# Substitutions in a nanobody against a DUF2116 Zn-ribbon protein

The target is a DUF2116 family Zn-ribbon domain-containing protein from Cytophagales.

Target sequence: MENLSPKQCLQCGNPLVGRADKKFCDAYCRNSYNNQHKAAEEQYIMMVNSQIRRNRRILKDLCPEGKSTVRKEVLDRLGYDYRYFSSIFKSQFGPYYLVYDYGFSPMTDDRGIKKAIIIQRQDYMDEPSFNIWKKS

Starting nanobody, numbered sequentially along the chain: QVQLVESGGGLVQVGGSLRLSCVVSGSIFFFGVTGWYRQAPGKRREMVADITALGKIKYAGSVKGRFTISRDNAKKTSYLQMNNVKPEDTGVYYCRLHSLGVYWGQGTQVTVSS

Structure prediction before any mutation:
Amino acid sequence: MENLSPKQCLQCGNPLVGRADKKFCDAYCRNSYNNQHKAAEEQYIMMVNSQIRRNRRILKDLCPEGKSTVRKEVLDRLGYDYRYFSSIFKSQFGPYYLVYDYGFSPMTDDRGIKKAIIIQRQDYMDEPSFNIWKKS
Amino acid sequence: QVQLVESGGGLVQVGGSLRLSCVVSGSIFFFGVTGWYRQAPGKRREMVADITALGKIKYAGSVKGRFTISRDNAKKTSYLQMNNVKPEDTGVYYCRLHSLGVYWGQGTQVTVSS
Repeated sequence: MENLSPKQCLQCGNPLVGRADKKFCDAYCRNSYNNQHKAAEEQYIMMVNSQIRRNRRILKDLCPEGKSTVRKEVLDRLGYDYRYFSSIFKSQFGPYYLVYDYGFSPMTDDRGIKKAIIIQRQDYMDEPSFNIWKKS
Repeated sequence: QVQLVESGGGLVQVGGSLRLSCVVSGSIFFFGVTGWYRQAPGKRREMVADITALGKIKYAGSVKGRFTISRDNAKKTSYLQMNNVKPEDTGVYYCRLHSLGVYWGQGTQVTVSS
């Protein structure tokens, strides 16, 4: 005799009766689930977009003359989120993580202090600087 | 691992008040719909209240005007303020989060005594 745990409705958590592939009690639960799932997806996108825009603002404010160097601590204090950037430009001196029209390159100086070299994008950075499919 | 931990349940007199809390581990709280469901003995689990990340709220008709849901994003916590409680509010209250997945807490007992 099989010992089966009842499947639960993805919306309300109540046991389901019927076909094995049933996911919802009824149309109300299905519609509620779909609406909530869409709302969560949209909010996630908006949250990422908002943080990307904040990252750009931080770099722009720290880089009034097109190039600057700051300690990592300054970016951290301002709420910079290192997960998010729009593109990478690889230079002979290291990678730049661009947030649209600004970017930074991480470095550590000879005393071990972590810093960010902040730049404003230049037109030559619009050309590809590496091929993500190419083996190094 | 995402965890939802309910607290604040217990015994409350008819007409009294109780505040439930649900603390969520992890940033998926920020873009999820959070809510409260309840299950009385021998009954089906039913929605009580939902609140979206943008603050849009829904209530079950049986609790509207008596219960208030809120969320505190800094604390990754949702609250259910239960006022003017009735015997039919007795049950296990479950926190639910619908983010990139659906997550449930283990439940907290609320018992309304006369």

All structures here are computed rather than measured, so every effect on binding is a prediction.

## p.Asp50Thr

This CDR2 substitution is predicted to be tolerated, and the starting design remains the reference. The nanobody's Asp50 hydrogen-bonds to Gln36 on a target helix, whereas the shorter, uncharged threonine only grazes it. That bond appears dispensable.

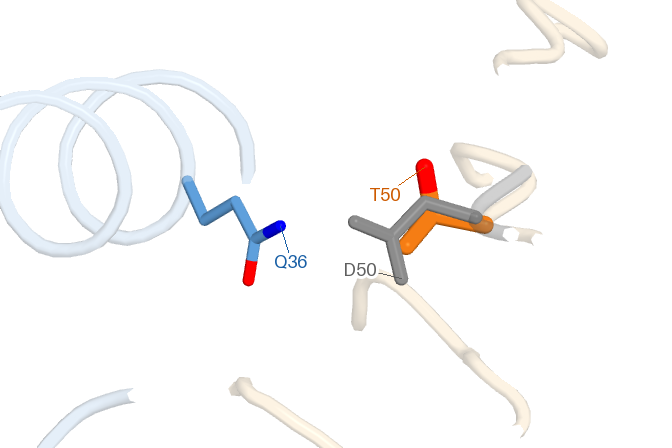
Nanobody p.Asp50Thr beside target Gln36, with the old side chain gray, the new one orange and target residues blue. Throughout, dashed lines are the polar contacts of just the one model drawn; the text goes by what most predictions agree on, which may be fewer bonds.

## p.Leu54Phe

The modelled interface is about equally good, so the reference stands. Leu54 in CDR2 rests against target Met46, and phenylalanine keeps that contact while also reaching target Gln43. The ring fits, but its extra surface brings no evident gain.

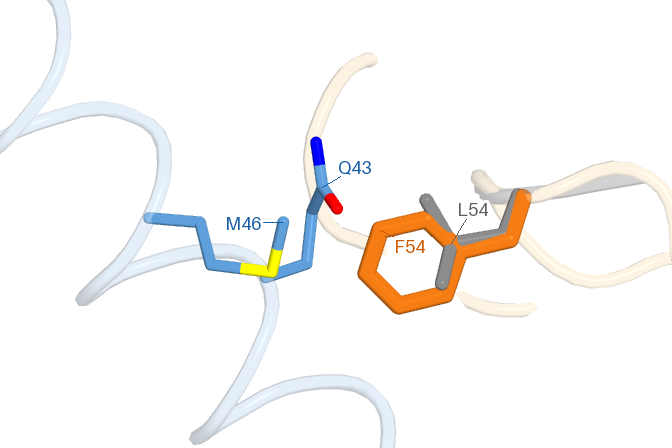
Nanobody p.Leu54Phe with target Gln43 and Met46.

## p.Phe30Ile, p.Asp50Asn, p.Arg96Phe and p.His98Tyr

Together these substitutions are predicted to be severely damaging and are discarded. The mutant cannot be placed reliably on the target, so only the old contacts offer clues. In CDR3, Arg96 donates hydrogen bonds to the target's Leu10 and Gln11 backbone and to Gln11 and Gln36, while His98 bonds to target His37. Phenylalanine cannot replace arginine's bonds, a plausible cause that these combined changes do not isolate.

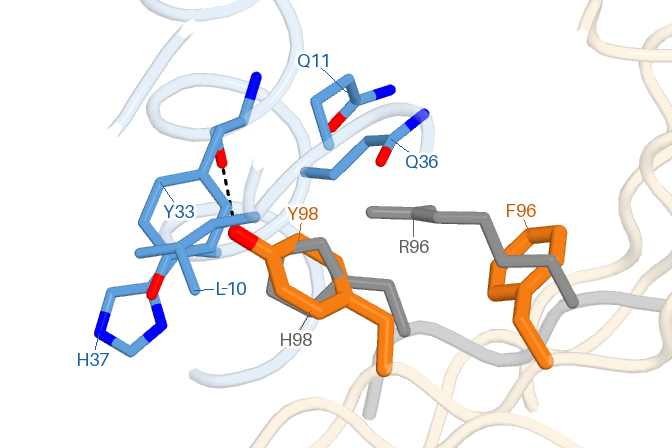
Nanobody p.His98Tyr and p.Arg96Phe with target Leu10, Gln11, Tyr33, Gln36 and His37.

## p.Asp50Asn, p.Ala53Leu, p.His98Arg and p.Ser99Tyr

The modelled interface deteriorates sharply, and the reference is kept. No dependable binding arrangement emerges. In the reference, Ala53 lies against target Gln43, His98 nestles among target Tyr33, Gln36 and His37, and Ser99 skims target His37 and Ala40. All three grow larger, so crowding is a reasonable guess.

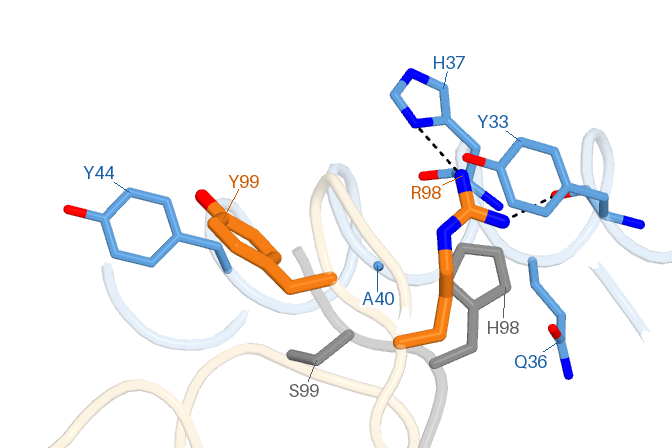
Nanobody p.His98Arg and p.Ser99Tyr with target Tyr33, Gln36, His37, Ala40 and Tyr44.

## p.Val33Asn, p.Leu54Trp and p.Ser99Phe

This mutant is far inferior by the score and is dropped. Its position on the target is uncertain. Val33 in CDR1, which sits against target Gln36, becomes polar, and two bulky rings arrive. Since nanobody position 54 accepts phenylalanine, positions 33 and 99 may be the more sensitive, though tryptophan is larger still.

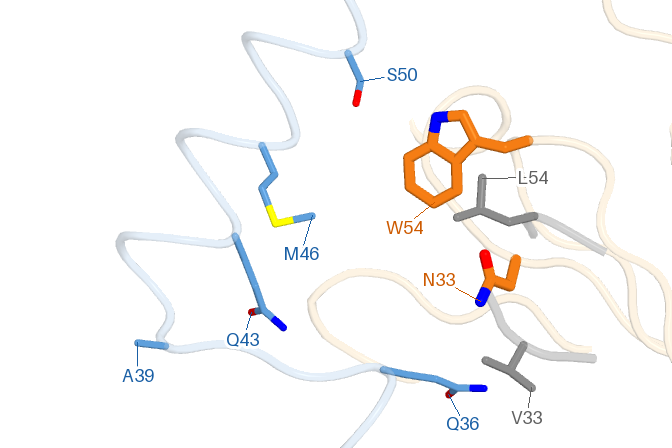
Nanobody p.Leu54Trp and p.Val33Asn with target Gln36, Ala39, Gln43, Met46 and Ser50.

## p.Phe31Ile

Isoleucine at this CDR1 position is predicted to be tolerated but is not adopted. Phe31 covers target Gln43, Tyr44 and Met47, and isoleucine trades Gln43 for Ala40. Nanobody Ala53 also leaves Gln43, but the Gly32 backbone bonds to it, and nanobody Leu100 meets target Glu41 and Tyr44. Gains and losses seem to balance, suggesting that this largely nonpolar patch does not require a ring.

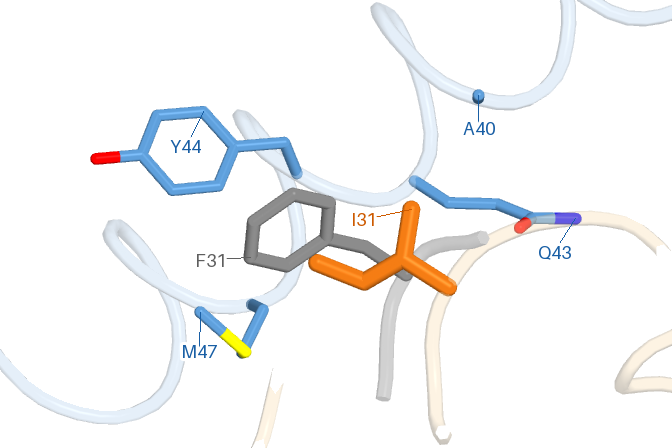
Nanobody p.Phe31Ile with target Ala40, Gln43, Tyr44 and Met47.

## p.Phe30Leu

The modelled interface improves, and this mutant becomes the reference. Phe30 in CDR1 only brushes target Gln43, whereas leucine settles against target Met47, a good hydrophobic match for its flexible side chain. Nanobody Leu100 also gains target Glu41 and Tyr44. Those contacts appear without net benefit in p.Phe31Ile, so Met47 is the likelier explanation.

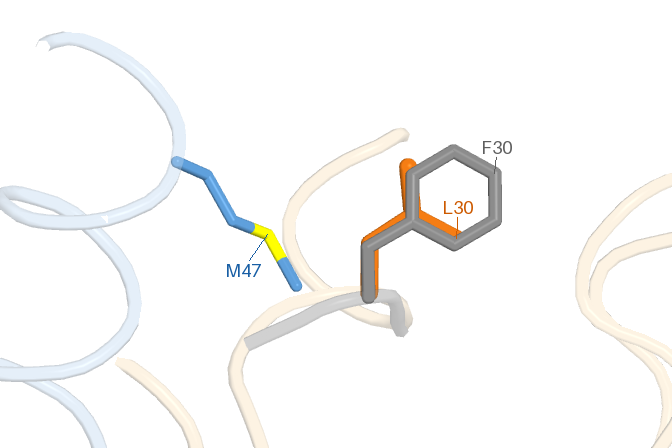
Nanobody p.Phe30Leu with target Met47.

## p.Ser99Ala

Removing this CDR3 hydroxyl is predicted to be neutral, and the reference is unchanged. Both side chains lie at the fringe of target His37 and Ala40, so the hydroxyl probably contributes little. Nanobody Leu100 loses target Glu41 and Tyr44, and Trp104 loses target Gly13, at no apparent cost.

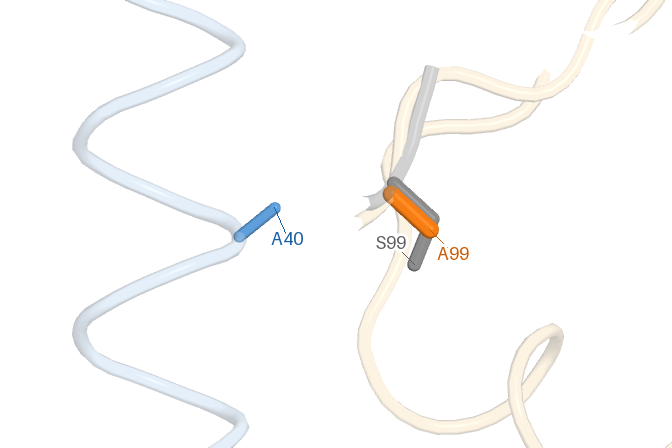
Nanobody p.Ser99Ala with target Ala40.

## p.Phe31Trp, p.Lys58Val, p.His98Ile and p.Ser99Val

This combination is expected to hurt badly and is set aside. Trp31 and Ile98 keep their predecessors' packing partners, but isoleucine cannot make the hydrogen bonds that His98 forms with target Gln36 and His37 in this reference. Nanobody Leu30 also loses target Met47, and Arg96 its bond to the target's Leu10 backbone. These losses may outweigh a new bond from the Val99 backbone to target His37. Neither residue at nanobody position 58 makes lasting contact.

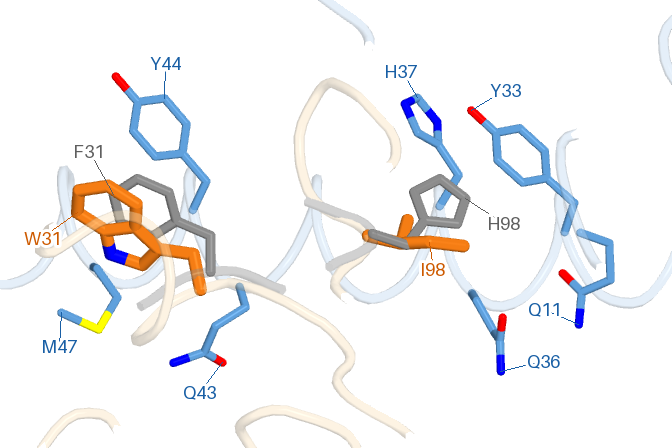
Nanobody p.His98Ile and p.Phe31Trp with target Gln11, Tyr33, Gln36, His37, Gln43, Tyr44 and Met47.

## p.Phe31Leu, p.Asp50Tyr, p.Leu54Tyr and p.Arg96Ser

These substitutions are predicted to destabilize the complex greatly, so none is kept. Leu31 retains the contacts of Phe31, and both new tyrosines merely graze the target. Ser96, however, loses all of arginine's contacts, presumably because it is too short. Nanobody His98 turns toward target Gln11, giving up target Tyr33 and its bonds to Gln36 and His37. Disruption of this polar network is the leading suspect.

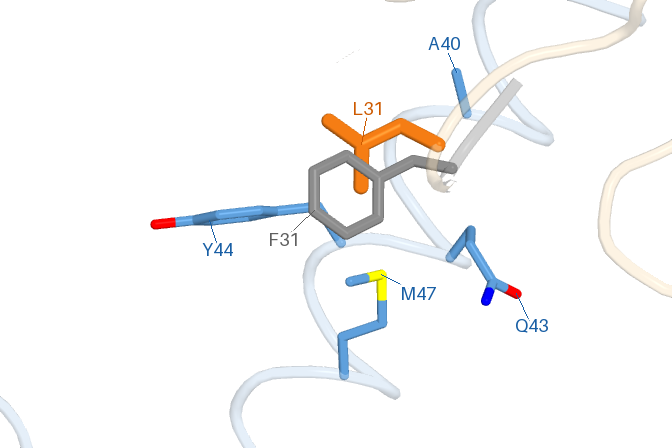
Nanobody p.Phe31Leu with target Ala40, Gln43, Tyr44 and Met47.

## p.Leu54Gly, p.Leu100Phe and p.Gly101Ser

This mutant is superior by the score and becomes the reference. Phe100 in CDR3 meets target Glu41 and Tyr44, as leucine does, and its ring may suit the tyrosine better. Gly54 gives up only a marginal contact with target Gln43, and Ser101 has no stable partner. Meanwhile, nanobody Phe31 shifts from target Met47 to Ala40. The benefit cannot be assigned to one substitution.

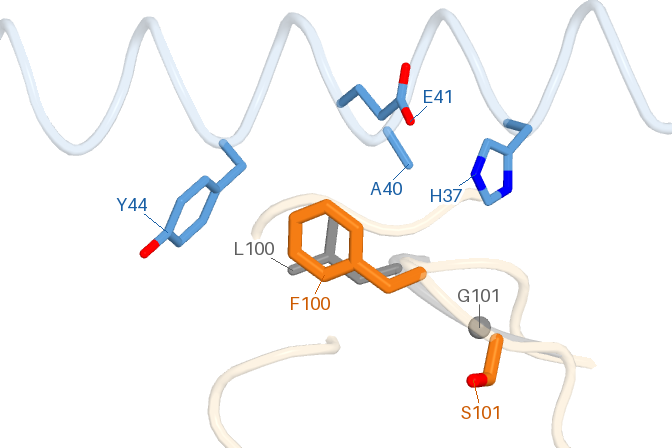
Nanobody p.Leu100Phe and p.Gly101Ser with target His37, Ala40, Glu41 and Tyr44.

## p.Phe31Tyr, p.Gly32Asn and p.Ser99Val

Here the modelled interface deteriorates markedly, and the reference stays. Phe31 lies across target Ala40, Gln43 and Tyr44, but Tyr31 reaches only target Met47. Asn32 and Val99 add bulk near target Ala40 without gaining close contacts. Either that bulk or the new hydroxyl could displace the ring.

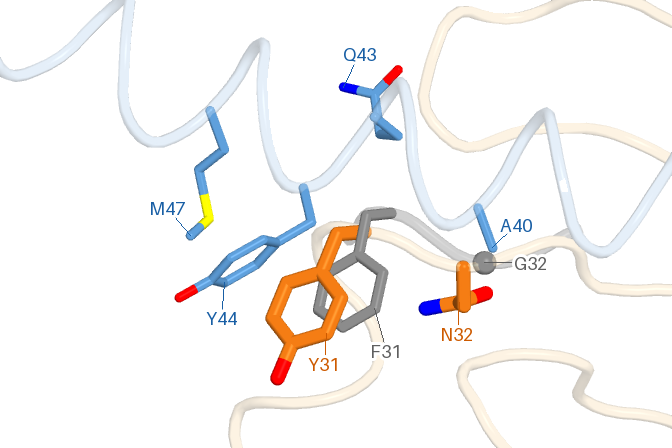
Nanobody p.Phe31Tyr and p.Gly32Asn with target Ala40, Gln43, Tyr44 and Met47.

## p.Gly32Asp, p.Phe100Trp and p.Val102Phe

A strongly damaging effect is predicted, and the mutant is rejected. The model finds no convincing placement for it. In the reference, Gly32 is near target Ala40, Phe100 lies on target Glu41 and Tyr44, and Val102 touches target Tyr33. Enlarging all three, and putting a charge beside Ala40, may spoil the fit along the helix.

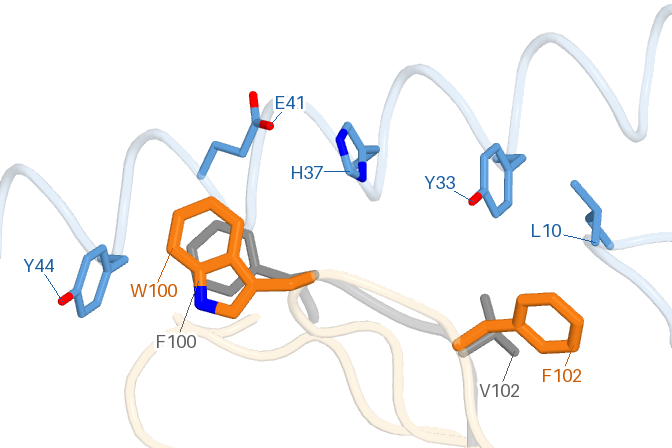
Nanobody p.Phe100Trp and p.Val102Phe with target Leu10, Tyr33, His37, Glu41 and Tyr44.

## p.Asp50Leu, p.Arg96Ser and p.His98Thr

The trio is expected to hurt substantially and is not retained. Ser96 again forfeits arginine's whole network. Thr98 still bonds to target Gln36 but loses target Tyr33 and the bond to His37, while Leu50 touches Gln36 without bonding. Since p.Asp50Thr is tolerated, the CDR3 losses probably matter more.

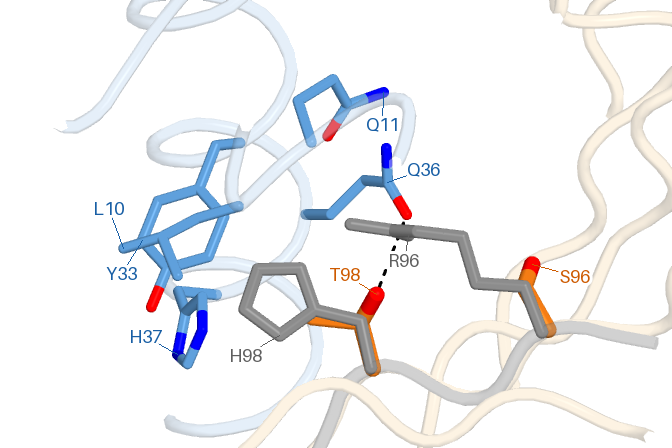
Nanobody p.His98Thr and p.Arg96Ser with target Leu10, Gln11, Tyr33, Gln36 and His37.

## p.His98Ser

On its own, this substitution is predicted to destabilize the complex, so histidine stays. Serine keeps the bond to target Gln36 but no longer reaches target Tyr33 or His37. Nanobody Asp50 and Arg96 also lose their bonds to target Gln36 and Leu10, respectively. New backbone bonds from nanobody Ser99 and Phe100 to target His37 do not compensate. Histidine's value probably lies in offering both a flat ring and hydrogen bonding.

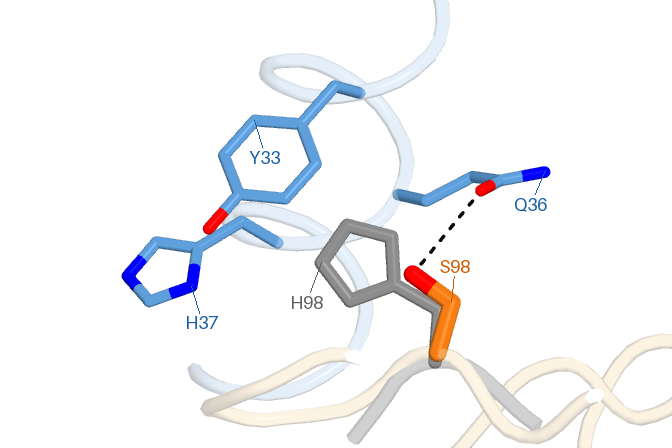
Nanobody p.His98Ser with target Tyr33, Gln36 and His37.

## p.Ile28Ala, p.Gly32Ala, p.Thr34Val and p.Ser99Ala

This set is predicted to be advantageous and is carried forward. The contacts do not explain why: nanobody positions 28 and 34 stay clear of the target, positions 32 and 99 remain marginal, and His98 loses its bond to target Gln36. Because p.Ser99Ala alone is neutral in an earlier reference, the CDR1 changes may help, perhaps by steadying that loop.

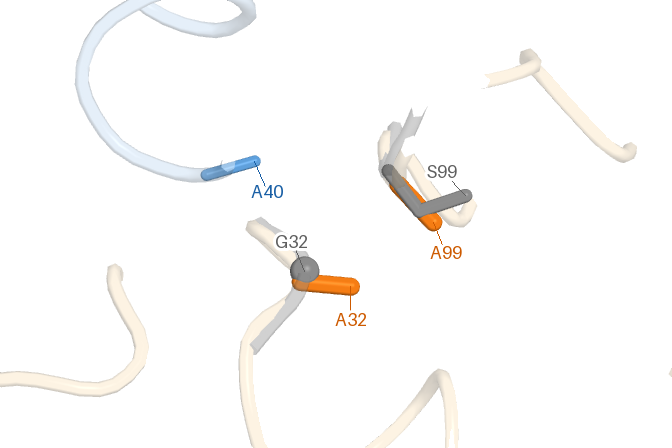
Nanobody p.Ser99Ala and p.Gly32Ala with target Ala40.

## The final design and the target's preferences

The best design carries p.Ile28Ala, p.Phe30Leu, p.Gly32Ala, p.Thr34Val, p.Leu54Gly, p.Ser99Ala, p.Leu100Phe and p.Gly101Ser. It is far superior to the start by the score, and its interface is modelled with confidence.

Final sequence: QVQLVESGGGLVQVGGSLRLSCVVSGSAFLFAVVGWYRQAPGKRREMVADITAGGKIKYAGSVKGRFTISRDNAKKTSYLQMNNVKPEDTGVYYCRLHAFSVYWGQGTQVTVSS

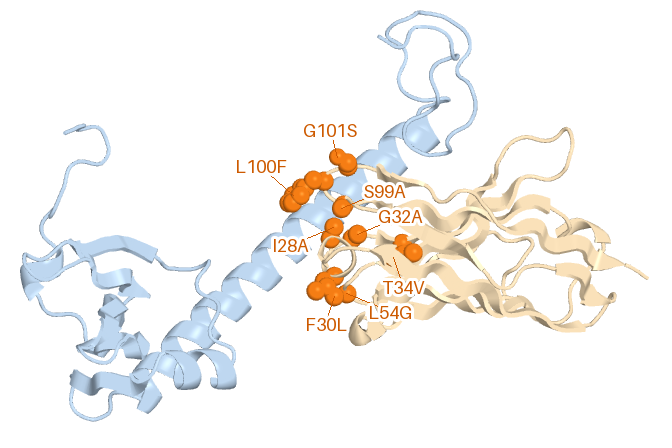
The final complex, with the target pale blue, the nanobody pale orange and side chains that differ from the start as orange spheres.

The predictions favor a polar center. Nanobody Arg96 bridges the target's Leu10–Gln11 loop and helical Gln36, while His98 fits against target Tyr33, Gln36 and His37. Every mutant replacing either fares worse, although only His98 is tested alone. Framework residues Tyr37, Arg44, Arg45 and Trp104, never varied, hold the target loop from Gln11 to Asn14.

Along the helix, the predictions favor hydrophobic side chains on the nanobody: leucine at 30 for target Met47, phenylalanine or isoleucine at 31 around target Ala40 and Tyr44, and phenylalanine at 100 beside Tyr44. Valines at 33 and 102 remain against target Gln36 and Tyr33, while nanobody positions 50 and 54 allow some variation.

They argue against losing the bonds of Arg96 or the ring of His98. Anything larger than alanine or serine at nanobody positions 32 and 99, near target Ala40, also looks risky, though that evidence comes only from combined substitutions.